Designing a nanobody against Cas2

This site on the CRISPR-associated endoribonuclease Cas2 from Methanosarcina acetivorans posed a problem of mixed chemistry. Its strands presented valine, isoleucine and tyrosine side chains, while amides, a serine and charged groups lay close by. A binder had to cover the nonpolar surface while compensating any polar group that it cut off from water. All structures here were modeled, so every effect on binding is a prediction rather than a measurement.

Target sequence: MYVVIVYDVGVERVNKVRSFLREYMNWVQNSVFEGELTKAEFLKIKSRLKELIQESSDHIIFYSSRDRKYLGIEDLGTPKADTSNII

Starting nanobody (VHH): QVQLVESGGGVVQPGRSLRLSCAASGFTGPTLLMGWYRQAPGKQRELVASILEILDIINYADSVKGRFTISRDNSKNTMYLQMNSLKPEDTAVYYCAKLVEISDDRGRFYWGQGTQVTVSS

Predicted complex (target, then binder):
Amino acid sequence: MYVVIVYDVGVERVNKVRSFLREYMNWVQNSVFEGELTKAEFLKIKSRLKELIQESSDHIIFYSSRDRKYLGIEDLGTPKADTSNII
Amino acid sequence: QVQLVESGGGVVQPGRSLRLSCAASGFTGPTLLMGWYRQAPGKQRELVASILEILDIINYADSVKGRFTISRDNSKNTMYLQMNSLKPEDTAVYYCAKLVEISDDRGRFYWGQGTQVTVSS
Repeated sequence: MYVVIVYDVGVERVNKVRSFLREYMNWVQNSVFEGELTKAEFLKIKSRLKELIQESSDHIIFYSSRDRKYLGIEDLGTPKADTSNII
Repeated sequence: QVQLVESGGGVVQPGRSLRLSCAASGFTGPTLLMGWYRQAPGKQRELVASILEILDIINYADSVKGRFTISRDNSKNTMYLQMNSLKPEDTAVYYCAKLVEISDDRGRFYWGQGTQVTVSS
């Protein structure tokens, strides 16, 4: 299955998330990974990422499908809405 | 100073349409993702539609496929959500969001203040 992972993870955890994702997936850009995964690998990745992040402050988006045209969307963590627009 | 400003919300009857706009300003890093989220009372905020810039991928939540269309005008730094065939369950505060690179190894979500959409008879 084709998977894209996009994330907003705090600086304290982001290096660990990136190092983990590099074991399974291709780096596209900072905070963006992609790759062909088995369903077992994808489930393992979701489970491990849940352990690595702080769900109250981090946010991950998973795009997945059998081909690239029609990706499903899943979220992990909490989208922050309150202070992100302040300079 | 980054800013996202939504507009276009309102009260409409079922079956009608609305077009939401999100004007962006002050962003200096590359945009990784832009999208629309919504939050109904008592529910979690959910992703409705997104444009993943680097891979040129557009996605929709199943509940809005075929009815909503996300688009953008880069010359105006503006994103849109065309909402057709609106239903009472689409009632929510709609937020635009951008994921922007803020460092060599981080992205950060930025959010607008939200615009209310109410669909009722």

Residues are numbered sequentially along each chain, not by an antibody scheme. At the start, the binder's CDR2 lay against target V4, V6, Y63 and L71, while its CDR3 reached target D8, R18, N30 and S31.

1. The first round made the mutation D105Q in the binder's CDR3, where aspartate had formed a salt bridge with target R18. Incorporating D105Q was predicted to leave affinity about the same, and the starting design remained the running best. Glutamine lay against R18 and hydrogen-bonded to it, so a neutral contact apparently could stand in for the charge pair.

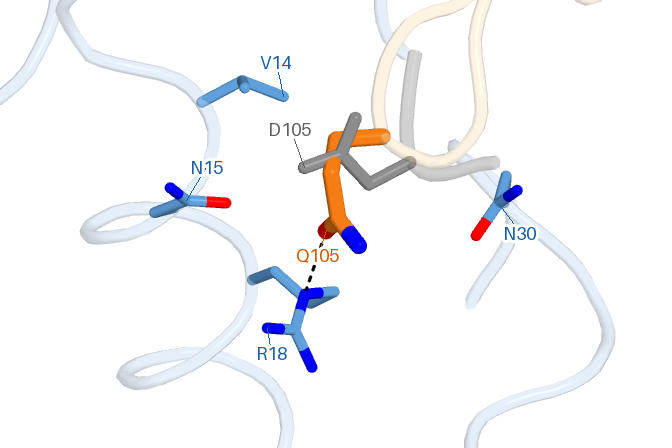
Binder mutation D105Q, with the old side chain in gray, the new one in orange, and target V14, N15, R18 and N30 in blue. Dashes in these pictures mark polar contacts in a single prediction; the text counts only contacts that most of the models share.

2. I57L changed a CDR2 isoleucine that had rested on target L71. The verdict was a slight predicted gain, and the mutation entered the running best. Leucine only grazed target V4 and L71, so the contacts did not explain the improvement.

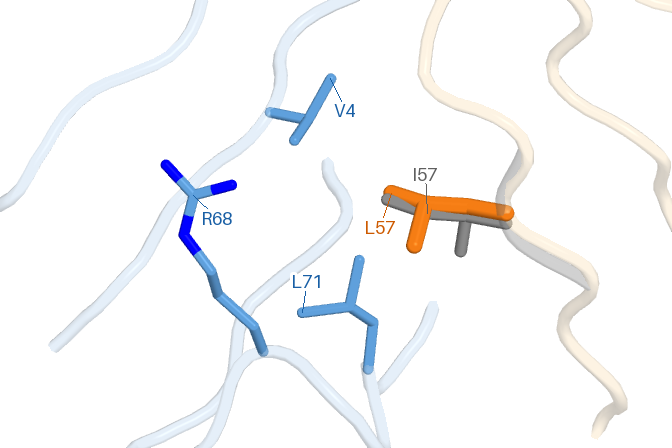
Binder mutation I57L beside target V4, R68 and L71.

3. E101L replaced a CDR3 glutamate that had hydrogen-bonded to target Q29 and N30. What E101L produced in the model was weaker binding, and it was discarded. Leucine made only glancing contact with the two amides, and binder R106 lost its packing against target V11 and V14. A hydrocarbon was probably a poor partner for this polar spot.

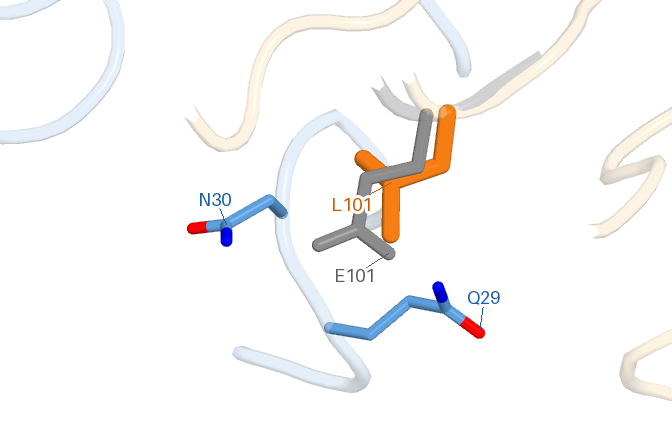
Binder mutation E101L beside target Q29 and N30.

4. L32Q put an amide in CDR1, where leucine had leaned on target Q29. For this binder, L32Q was predicted to be roughly neutral, so leucine stayed. Glutamine kept the Q29 contact, reached target V32 and hydrogen-bonded to the backbone of target N30. Losses elsewhere, including the bond from binder G107 to target S31, may have offset these additions.

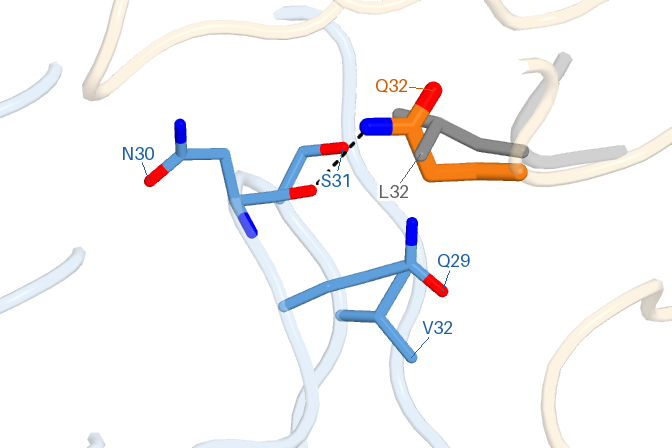
Binder mutation L32Q with target Q29, N30, S31 and V32.

5. G107S added a side chain to a CDR3 glycine whose backbone had hydrogen-bonded to target S31. Incorporating G107S was predicted to boost affinity slightly, and it was carried forward. Serine also bonded to S31, suggesting that a small hydroxyl group could be accommodated beside this polar loop.

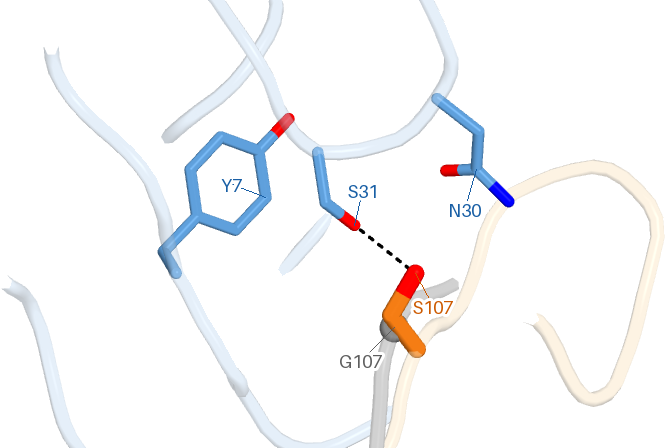
Binder mutation G107S near target Y7, N30 and S31.

6. N59V altered a CDR2 asparagine that had lain against target Y63, L71 and I73 and hydrogen-bonded to the L71 backbone. The computed verdict was a gain, giving a new running best. Valine gave up the hydrogen bond but touched the same side chains. Because they formed a largely nonpolar patch, valine probably covered them without the cost of stripping water from an amide.

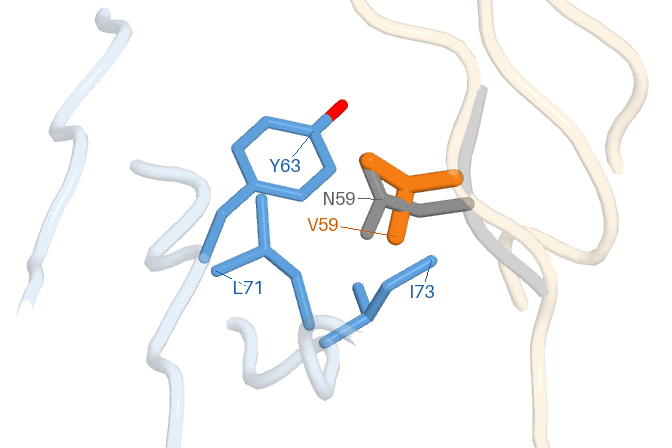
Binder mutation N59V against target Y63, L71 and I73.

7. This round combined I54V in CDR2 with E101N and D105L in CDR3. The isoleucine had contacted target V28 and Q29, the glutamate had hydrogen-bonded to target N30, and the aspartate had paired with target R18. What the trio produced was slightly tighter predicted binding, and all three joined the running best. Valine kept its predecessor's partners and added target V32, asparagine only brushed N30, and leucine skimmed R18 and its surroundings. No single mutation could be credited, but the lost hydrogen bond and salt bridge seemed dispensable in this combination.

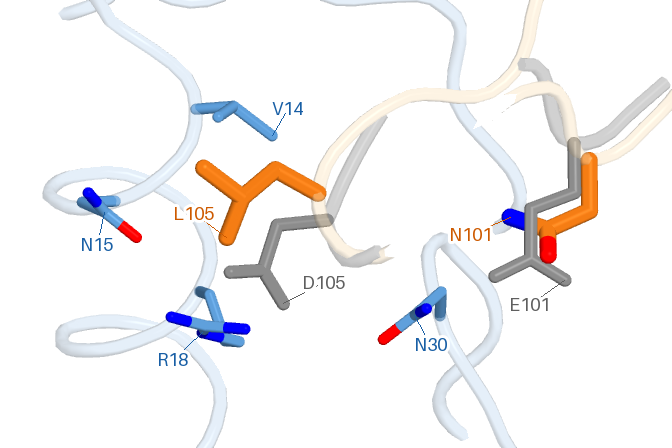
Binder mutations D105L and E101N with target V14, N15, R18 and N30.

8. V59N returned asparagine to the CDR2 position where valine had covered target Y63, L71 and I73. For this binder, V59N was predicted to hinder binding, and valine was retained. The hydrogen bond to the L71 backbone reappeared, yet it apparently did not repay the burial of a polar group, in agreement with round 6.

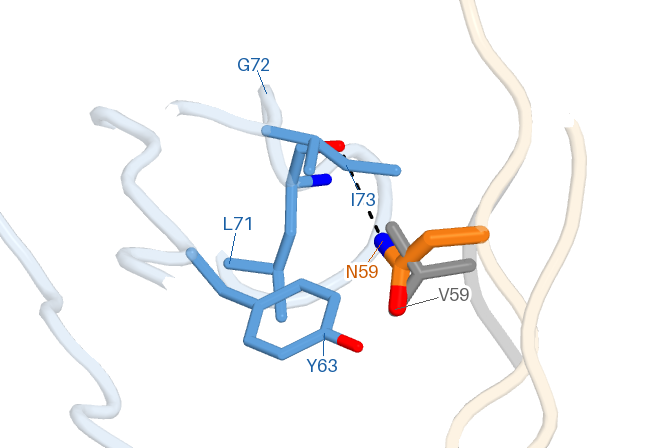
Binder mutation V59N beside target Y63, L71, G72 and I73.

9. N101Q, D104R and S107Y were made together in CDR3. The asparagine had lightly touched target N30, the aspartate's backbone had bonded to that same residue, and the serine had bonded to target S31. Incorporating the three was predicted to reduce affinity, and none was kept. Glutamine found no stable partner, while arginine preserved the backbone bond. Tyrosine lay across N30 and S31 and bonded to target Q29, and binder L52 lost contact with target V4 and Y63. Added bulk may have shifted the binder, though the round did not isolate a cause.

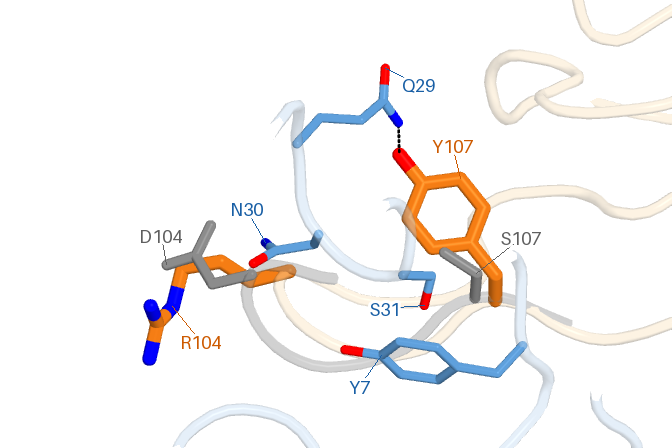
Binder mutations S107Y and D104R with target Y7, Q29, N30 and S31.

10. L55Y placed an aromatic ring in CDR2, where leucine had sat against target V4 and V28. The predicted verdict was neutral, and the running best was unchanged. Tyrosine held on to V4 and exchanged the V28 contact for a hydrogen bond to target E34, plausibly an even trade.

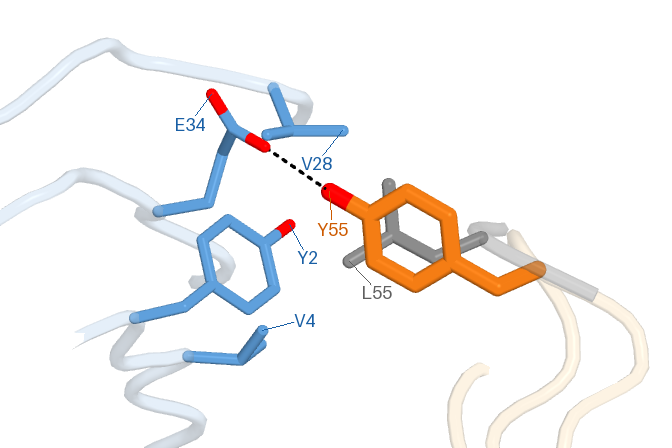
Binder mutation L55Y among target Y2, V4, V28 and E34.

11. V59N, N101E and L105D restored three starting residues. The CDR2 valine had covered target Y63, L71 and I73, while in CDR3 the asparagine had grazed target N30 and the leucine the area around target R18. What these reversions produced was weaker modeled binding, so they were dropped. The hydrogen bonds to the L71 backbone and N30 returned, as did the R18 salt bridge. Since V59N alone had been unfavorable, it could have accounted for the loss without any harm from the other two.

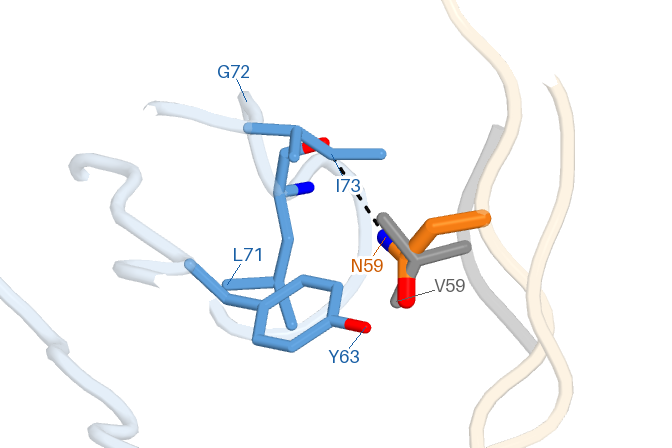
Binder mutation V59N with target Y63, L71, G72 and I73.

12. S107T added a methyl group to the CDR3 serine that had hydrogen-bonded to target S31. For this binder, S107T was computed to hinder binding, and serine stayed. Threonine kept that bond, added one to the backbone of target Y7 and pressed against target N30 and S31. However, binder L52, L55 and L99 lost contact with target V4, V28 and V6, respectively. Fitting the branched side chain may have cost nonpolar packing elsewhere.

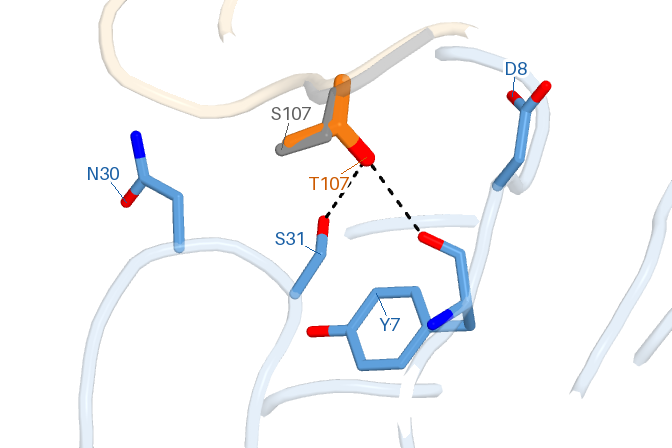
Binder mutation S107T near target Y7, D8, N30 and S31.

13. V59Y enlarged the CDR2 residue that had contacted target Y63, L71 and I73. Incorporating V59Y was predicted to reduce affinity greatly, and it was rejected. Tyrosine retained only I73 from that patch, binder L47, L52 and L55 each lost a nonpolar contact, and binder R108 approached the like charge of target K80. The ring was probably too large for the space that valine had filled.

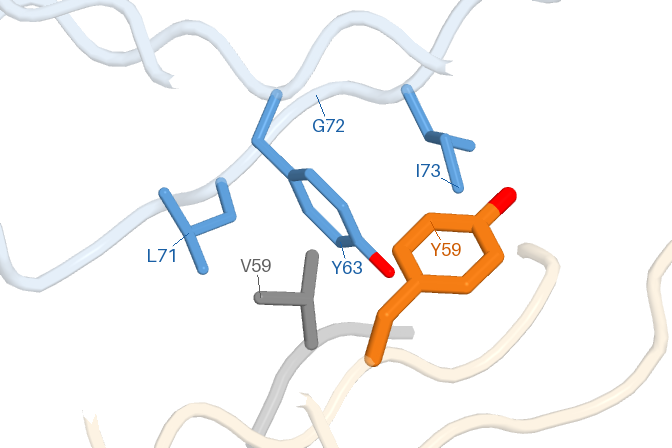
Binder mutation V59Y beside target Y63, L71, G72 and I73.

14. S107G removed the side chain of the CDR3 serine that had bonded to target S31. The verdict was no appreciable change in predicted binding, and the running best kept serine. Glycine bonded to S31 through its backbone, which may explain the tie. Read alongside round 5, this suggested that serine's advantage was marginal at most.

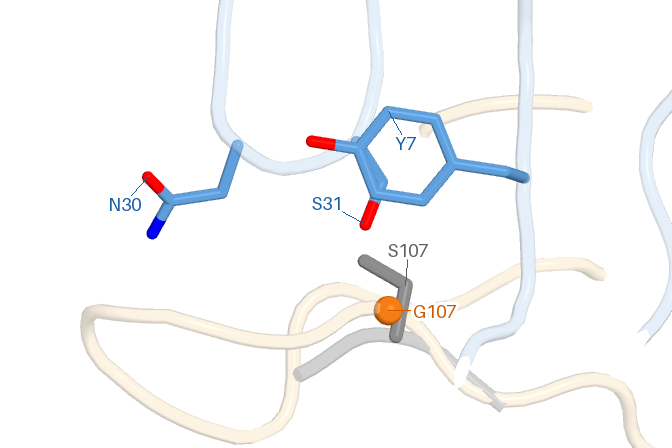
Binder mutation S107G near target Y7, N30 and S31.

The best design overall emerged from round 7 and carried I54V, I57L, N59V, E101N, D105L and G107S. It was predicted to bind far better than the starting nanobody, although confidence in its modeled interface was only moderate.

Final sequence: QVQLVESGGGVVQPGRSLRLSCAASGFTGPTLLMGWYRQAPGKQRELVASILEVLDLIVYADSVKGRFTISRDNSKNTMYLQMNSLKPEDTAVYYCAKLVNISDLRSRFYWGQGTQVTVSS

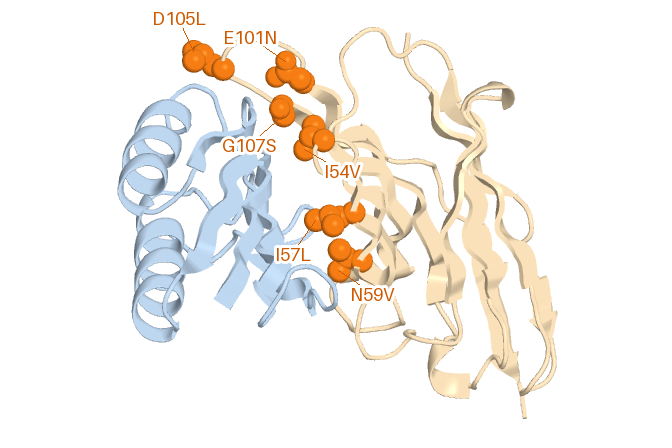
The whole final complex, with the target in pale blue, the binder in pale orange and the side chains that differ from the start as orange spheres.

Against this target, the predictions favored well-fitted nonpolar side chains over the strands. The clearest case was binder position 59, where compact valine suited target Y63, L71 and I73 better than asparagine and far better than tyrosine. Binder L47, L52, V54, L55 and L99 extended that cover across target I61, V4, V6 and V28. In the final model, binder F109 also lay against target D8, H59 and I61, and binder R106 formed a salt bridge with D8, though neither position was varied.

Beside target N30 and S31, the predictions favored serine or glycine at binder position 107 and a polar residue at 101, while position 105 did not appear to need a charge opposite target R18. They argued against leucine at 101, against threonine and possibly larger residues at 107, and against adding hydrogen bonds at the expense of the nonpolar fit.